Target, the GrpB protein from Bacillales: MNILRKGEVCSYNEKWALLFTEEAEKLNLILRNEIVCIYHIGSTSFPGLKAKPIIDIMAVVKVINIVDKYNIKMQEIGYEPKGENGIFGRRYFQKGGDHRTHHVHINQIGSYEIKRHLAFRDYLRL

Starting design, a 65-residue minibinder: MTIKEMAELAAKVKKAGSPDEHYRLSAKFLKNAHKILKNGTPEEQKQMAELLAEYTDIAMEFAAQ

Folding the sequences together gives this model.
């Protein structure tokens, strides 16, 4: 296993929060009226925690099926739409190709996936 | 906005009584968090990142209902 490649765990980078907020602004512009909230999730969302340097973002929307209408605009800012990518009712996007920089997880408000991500954040604090 | 004012805004997000209110306050929080993270002093940037992590736990509980 080659763990020295893309995704290698590294010390917390103080710019990760800035990178999240920059991307959140782009997502807000694309999804505008569908956005309920946008959250910085995963290990890079905890100052001081070692993490793989990939910004994980969860966007919560009103109606998940409407997100598909914005796939072209997501591609225009570098995202590859992956559809549900194994989780029913989610839309998943990757940015950066082989040099991944961002993952976007889009869930409908009220989705159980939001609770799962909250629980994972509690886990990361331990 | 100052870090103190941002903490007060996060508290208002926690108390939001409707989805529309939650969205409006959350959008304001993120927009101003970006400005501080981009333009603030190193200490302000550190404090803002810590506050953003705390804010996320509070705000996601609302969305998870």
């Amino acid at each position: 296993m080659n763990i020295l490649r893309k995704g290698e765990v590294c010390s917390y980078n103080e710019k990760w929060a800035l990178l999240f907020t920059e991307e959140a602004e782009k997502l807000n512009l694309i999804l505008r009226n569908e956005i309920v909230c946008i959250y910085h999730i995963g290990s890079t969302s905890f100052p001081g925690l070692k993490a793989k340097p990939i910004i994980d973002i969860m966007a919560v929307v009103k109606v998940i099926n409407i997100v598909d209408k914005y796939n072209i605009k997501m591609q225009e800012i570098g995202y590859e739409p992956k559809g549900e990518n194994g989780i029913f009712g989610r839309r998943y996007f990757q940015k950066g190709g082989d040099h991944r920089t961002h993952h976007v997880h889009i869930n409908q408000i009220g989705s159980y996936e939001i609770k799962r991500h909250l629980a994972f954040r509690d886990y990361l604090r331990l | 906005m100052t870090i103190k004012e941002m903490a007060e805004l996060a508290a208002k997000v926690k108390k939001a009584g409707s989805p529309d209110e939650h969205y409006r306050l959350s959008a304001k929080f993120l927009k101003n968090a970006h400005k501080i993270l981009k333009n603030g002093t190193p200490e302000e940037q550190k404090q803002m990142a810590e506050l953003l992590a705390e804010y996320t736990d509070i705000a996601m509980e609302f969305a998870a209902q």

The site combined a target strand, V36 to H40, with helical surfaces on either side. The binder's second helix met the start of this strand and the target helix carrying A17, F20, T21 and E25. Its third helix lay across target Y39 and reached target I114, L118, R121 and R125.

All structures and outcomes were computed, and none was measured in a laboratory. Each candidate carried one substitution and was compared with the template, the best design up to that point.

## Candidate 1: A64V

Binder A64, at the end of the third helix, rested against target I114 and K115. The complex bearing A64V was predicted to be far looser than that of the template. No reliable binding arrangement emerged, so new contacts could not be assigned. Valine is branched close to the backbone and suits helices less well than alanine, and it may have crowded this close approach to the target.

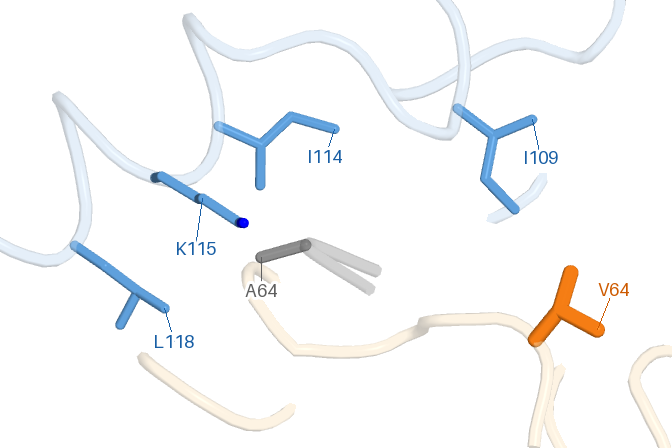
A64V laid onto the template's pose, with the old side chain in gray, the new one in orange and target I109, I114, K115 and L118 in blue. Here and below, any dashes link polar atoms that lie close in one sampled model; the discussion ignores those that don't recur across predictions.

## Candidate 2: L30V

Binder L30, in the second helix, made hydrophobic contact with target F20 and I38. For the binder carrying L30V, the modelled association was strongly disfavored relative to the template. The variant could not be placed on the target with confidence. The shorter valine probably failed to reach the nonpolar patch that leucine had covered.

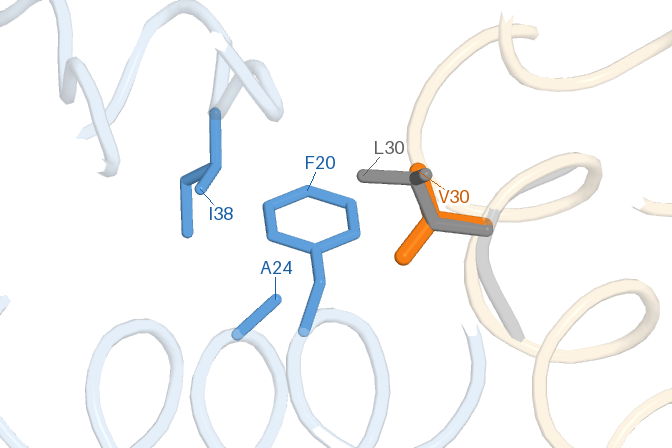
L30V laid onto the template's pose, beside target F20, A24 and I38.

## Candidate 3: P19N

Binder P19, early in the second helix, had no persistent contact with the target. The model suggested that P19N left affinity about where it was. Asparagine likewise found no lasting partner, which probably explained the tolerance, and proline was retained.

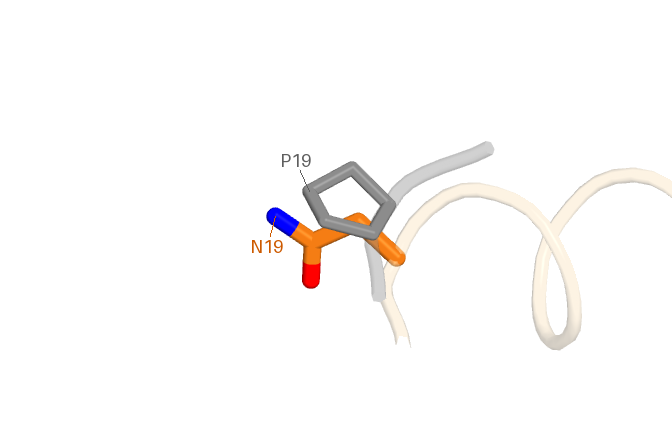
P19N, with no target residue near enough to be drawn.

## Candidate 4: M60W

Binder M60, in the third helix, sat among target Y39, I41, M58, H117, L118 and R121. Where M60W was made, predicted affinity fell sharply, and no dependable complex was obtained. Methionine can bend to fit an irregular hollow, whereas the large, rigid tryptophan ring probably could not be housed between the target's strand and helix.

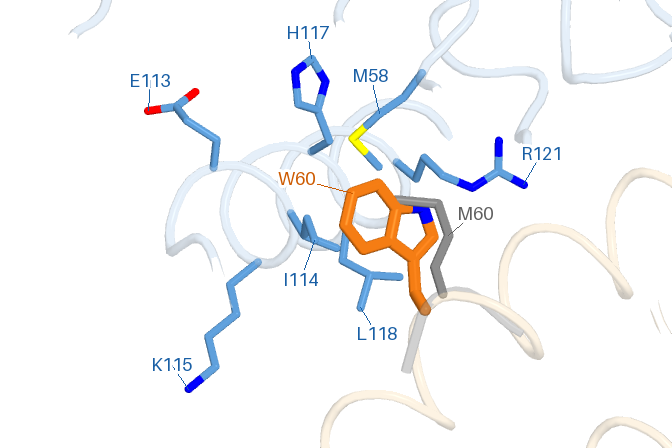
M60W laid onto the template's pose, among target residues including M58, I114, H117, L118 and R121.

## Candidate 5: E50R

Binder E50, in the third helix, lay against P47 in a target loop. The complex bearing E50R was predicted to be far tighter, and this candidate became the template. Arginine also lay against target P47, so the contacts did not explain the gain. One possibility was that reversing the charge suited acidic target residues in the area, such as E14.

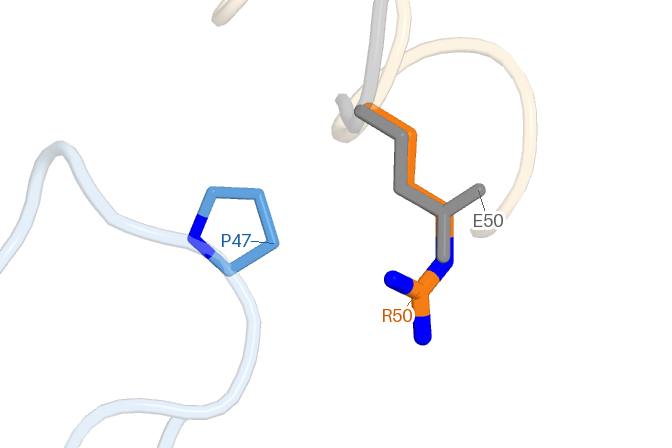
E50R beside target P47.

## Candidate 6: T56N

In the new template, binder T56 of the third helix touched target Y39. For the binder carrying T56N, the computed association was favored, and the substitution was carried forward together with E50R.

Asparagine contacted target Y39 and H40 and formed a hydrogen bond to the H40 backbone. Binder Y55 also came against target Y39, while binder M60 lost contact with target H117. The amide probably helped by satisfying an exposed backbone group of the target strand.

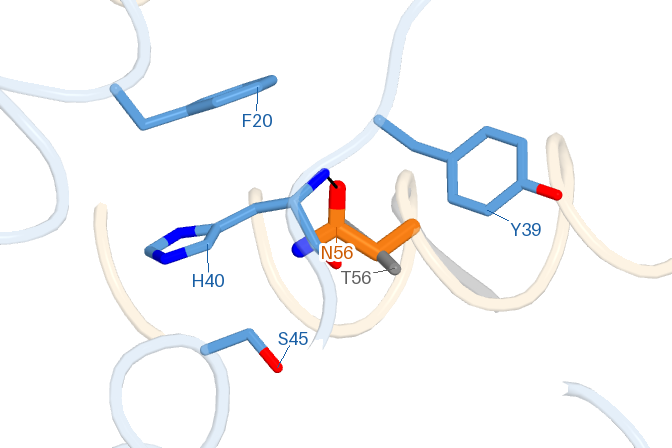
T56N with target F20, Y39, H40 and S45.

## Candidate 7: N56Y

Binder N56 lay against target Y39 and H40 and was hydrogen bonded to the backbone of the latter. The model suggested that N56Y left affinity far lower than before, and asparagine was kept.

Tyrosine touched target Y39, H40 and S45 but lacked that hydrogen bond. Binder Y55 also lost its bond to the backbone of target I38, although binder A59, A63 and A64 gained contacts. The bulky ring appeared to shift the helix along the strand at the expense of useful polar pairing.

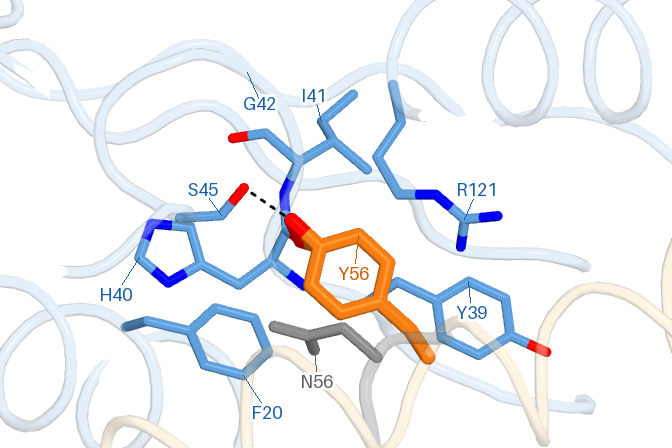
N56Y among target residues including F20, Y39, H40 and S45.

## Candidate 8: D20Y

Binder D20, in the second helix, formed a salt bridge with target K62. Where D20Y was made, predicted affinity was essentially preserved, and the template stood. Tyrosine had no stable target partner. Binder H22 and Y23 lost contacts around target V36, while binder A63 and A64 gained contacts with target Y39 and L118, respectively. Either the salt bridge contributed little or these changes offset its loss.

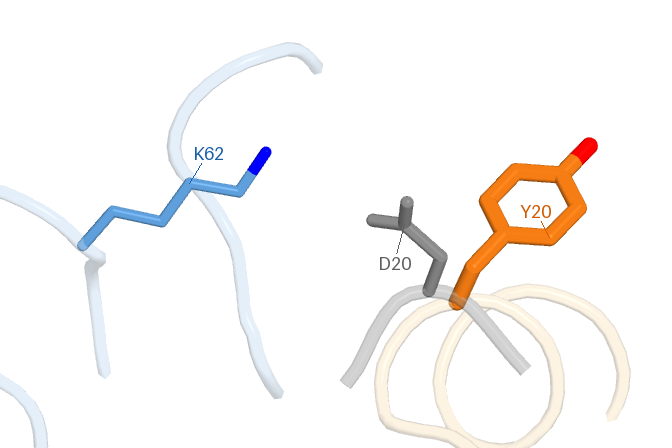
D20Y near target K62.

## Candidate 9: H22E

Binder H22, in the second helix, rested on target V36 and C37. The complex bearing H22E was expected to be much looser than that of the template.

Glutamate touched the same residues, but hydrogen bonds were lost between binder Y23 and target N28 and between binder Y55 and the target I38 backbone. A carboxylate is costly to shield from water, and placing one against this nonpolar stretch may have disturbed the surrounding interface.

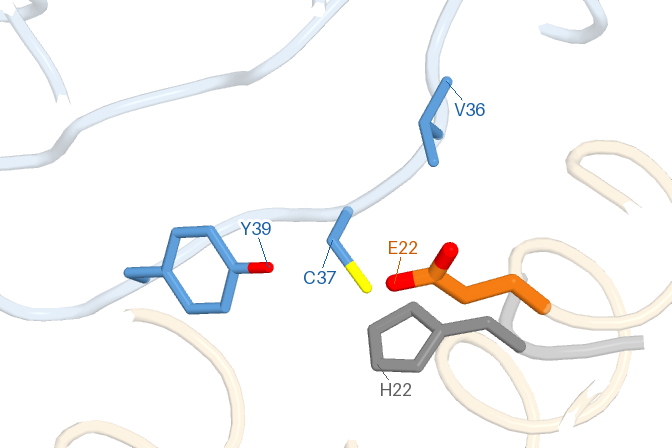
H22E with target V36, C37 and Y39.

## Candidate 10: A63V

Binder A63, late in the third helix, touched target V60 and I114 and shared a backbone hydrogen bond with target G110. For the binder carrying A63V, the modelled association was on par with the template, which was retained.

Valine additionally reached target C37, Y39 and I109. However, the backbone bond disappeared, as did second-helix contacts with target V36 and K62. The wider hydrophobic contact may simply have balanced these losses.

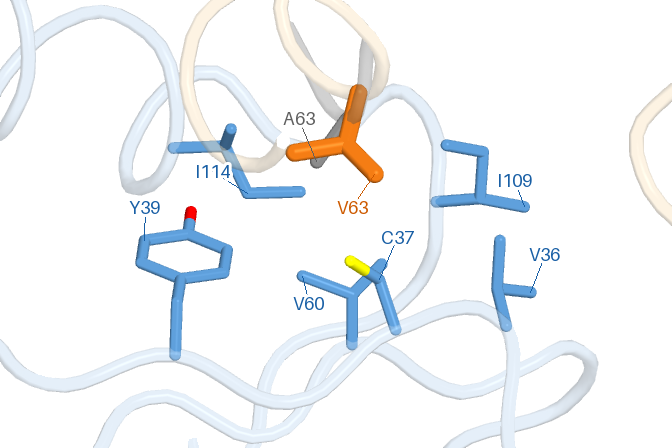
A63V with target V36, C37, Y39, V60, I109 and I114.

## Candidate 11: Y55R

Binder Y55, in the third helix, was hydrogen bonded to the backbone of target I38 and leaned on target Y39. The model suggested that Y55R left affinity much lower than before.

Arginine only grazed those residues, and other contacts lapsed, including that between binder M60 and target R121. A flexible, charged side chain probably could not replace a ring that both covered the strand and held a hydrogen-bonding group in position.

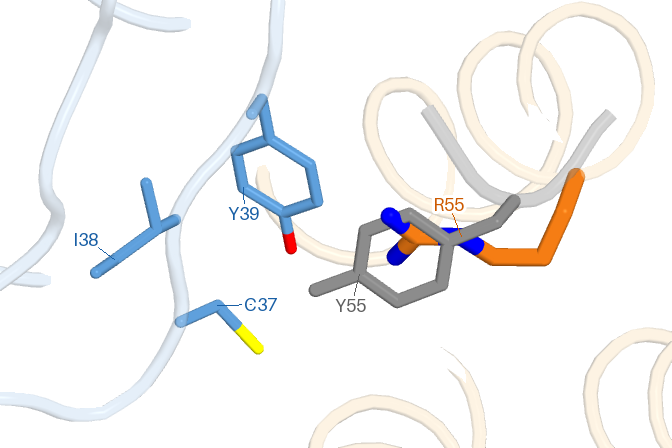
Y55R beside target C37, I38 and Y39.

## Candidate 12: A49W

Binder A49, in the third helix, made only glancing contact with target Y12, A17 and P47. Where A49W was made, computed affinity held roughly steady, and the substitution was not adopted.

Tryptophan settled against target Y12, E14 and P47, while binder E61 and F62 gained contacts with target R121 and I109, respectively. There appeared to be room for a large ring here, but little benefit in covering this partly polar surface.

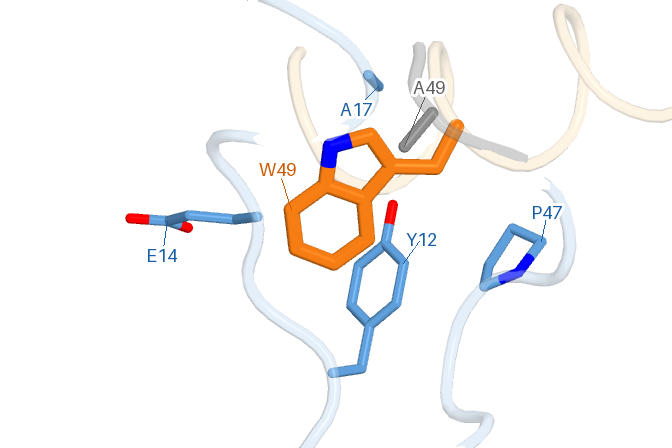
A49W with target Y12, E14, A17 and P47.

## Candidate 13: D20F

Binder D20, the salt-bridge partner of target K62, was next replaced by phenylalanine. The complex bearing D20F was predicted to be about as tight as that of the template, and aspartate stayed.

Like tyrosine, phenylalanine found no lasting target contact. Binder H22 and Y23 again lost contacts around target V36, and binder A63 again gained one with target Y39. Together, the two aromatic variants suggested that the salt bridge was dispensable.

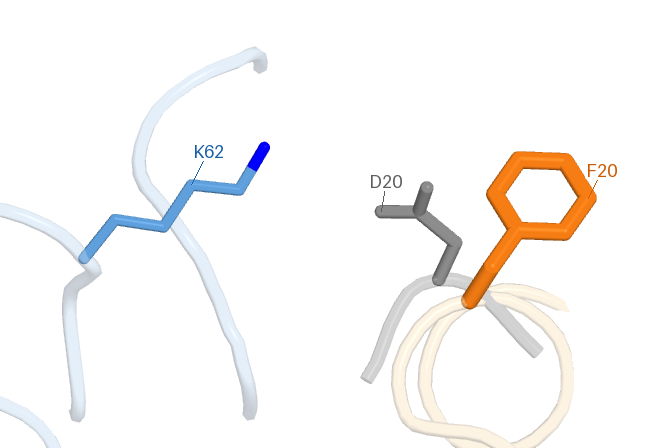
D20F near target K62.

## Candidate 14: A49V

Binder A49, which only brushed target Y12, A17 and P47, was changed to valine. For the binder carrying A49V, the predicted association matched that of the template, and alanine was kept. Valine contacted target Y12, E14 and P47, as tryptophan had. Similar results for such different sizes implied that packing here mattered little.

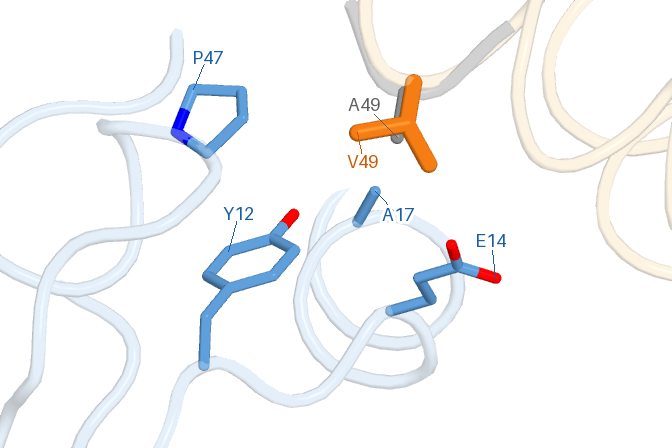
A49V with target Y12, E14, A17 and P47.

## Candidate 15: L37W

Binder L37, in the second helix, lay against target A17 and L18. The model suggested that L37W left affinity lower than before.

Tryptophan kept these partners and added target E14, but binder A53 and D57 lost their packing against target P47 and R121, respectively. Accommodating the larger ring may have eased the third helix away from the target.

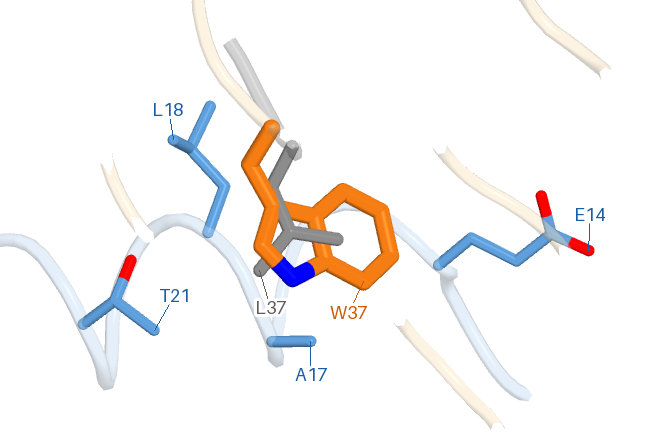
L37W with target E14, A17, L18 and T21.

## Candidate 16: H34R

Binder H34, in the second helix, touched target T21, E22 and E25 and formed a hydrogen bond with T21. Where H34R was made, predicted affinity was about the same, and the template was unchanged.

Arginine kept the same neighbors but exchanged the hydrogen bond for a salt bridge with target E25. The two polar interactions were probably of similar value, since water competes effectively for charged groups at a protein surface.

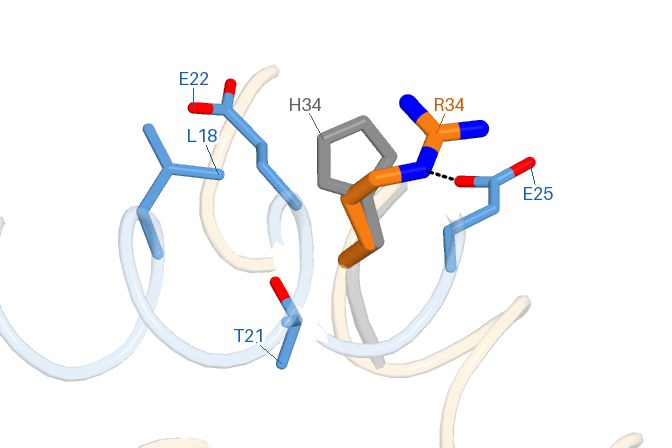
H34R with target L18, T21, E22 and E25.

## Candidate 17: N56F

Binder N56, which touched target Y39 and H40 and bonded to the H40 backbone, was replaced by phenylalanine. The complex bearing N56F was predicted to be far looser than that of the template.

The ring contacted target F20, Y39 and H40 without the hydrogen bond. Despite some new contacts elsewhere, binder L52 parted from target A17 and F20, and binder Y55 lost its bond to the target I38 backbone. The resemblance to N56Y pointed to aromatic bulk and lost backbone pairing as the likely causes.

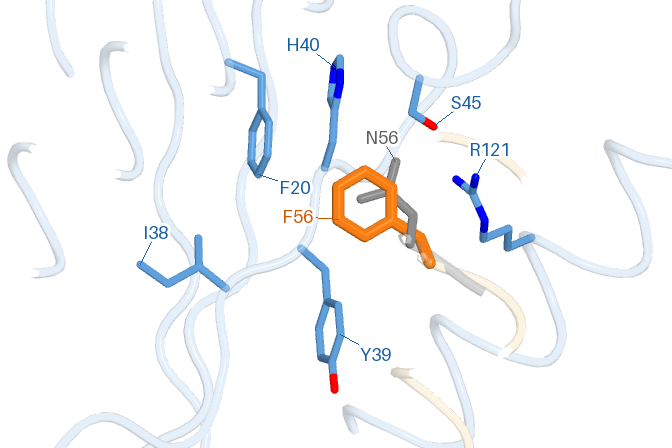
N56F with target F20, I38, Y39, H40, S45 and R121.

## Final design

The best design carried E50R and T56N. It had a confidently modelled interface and was predicted to bind far better than the starting design.

Final sequence: MTIKEMAELAAKVKKAGSPDEHYRLSAKFLKNAHKILKNGTPEEQKQMARLLAEYNDIAMEFAAQ

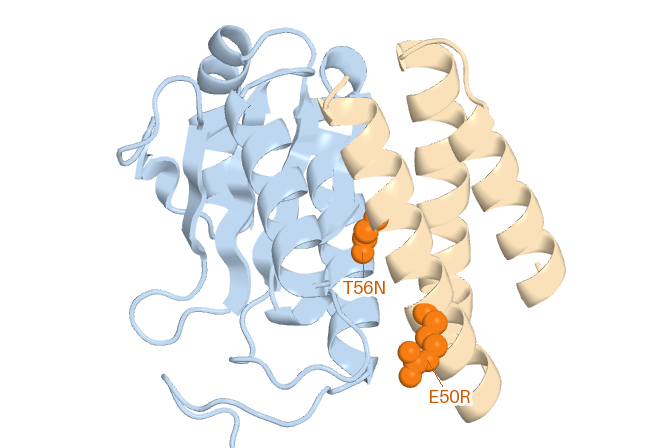
The whole final complex, with the target in pale blue, the binder in pale orange and the side chains changed by E50R and T56N as orange spheres.

## What the predictions favored

The predictions favored a binder with well-fitted hydrophobic side chains: L30 against target F20, L37 against target A17 and L18, and a flexible M60 among target Y39, L118 and R121. Along the target strand they favored hydrogen bonds to the backbone, from the aromatic binder Y55 to target I38 and from the compact binder N56 to target H40. Arginine was strongly preferred to glutamate at binder position 50, for reasons that remained uncertain. Binder D57 and E61 supplied acidic partners for target R121, and D57 also for target R125, although neither was varied.

Binder positions 19, 20, 34, 49 and 63 tolerated the substitutions tried without predicted gain, even where contacts were added. The changes to avoid, according to the predictions, were tyrosine or phenylalanine at binder position 56, tryptophan at 37 or 60, valine in place of the longer L30 or the smaller A64, glutamate at 22 and arginine at 55.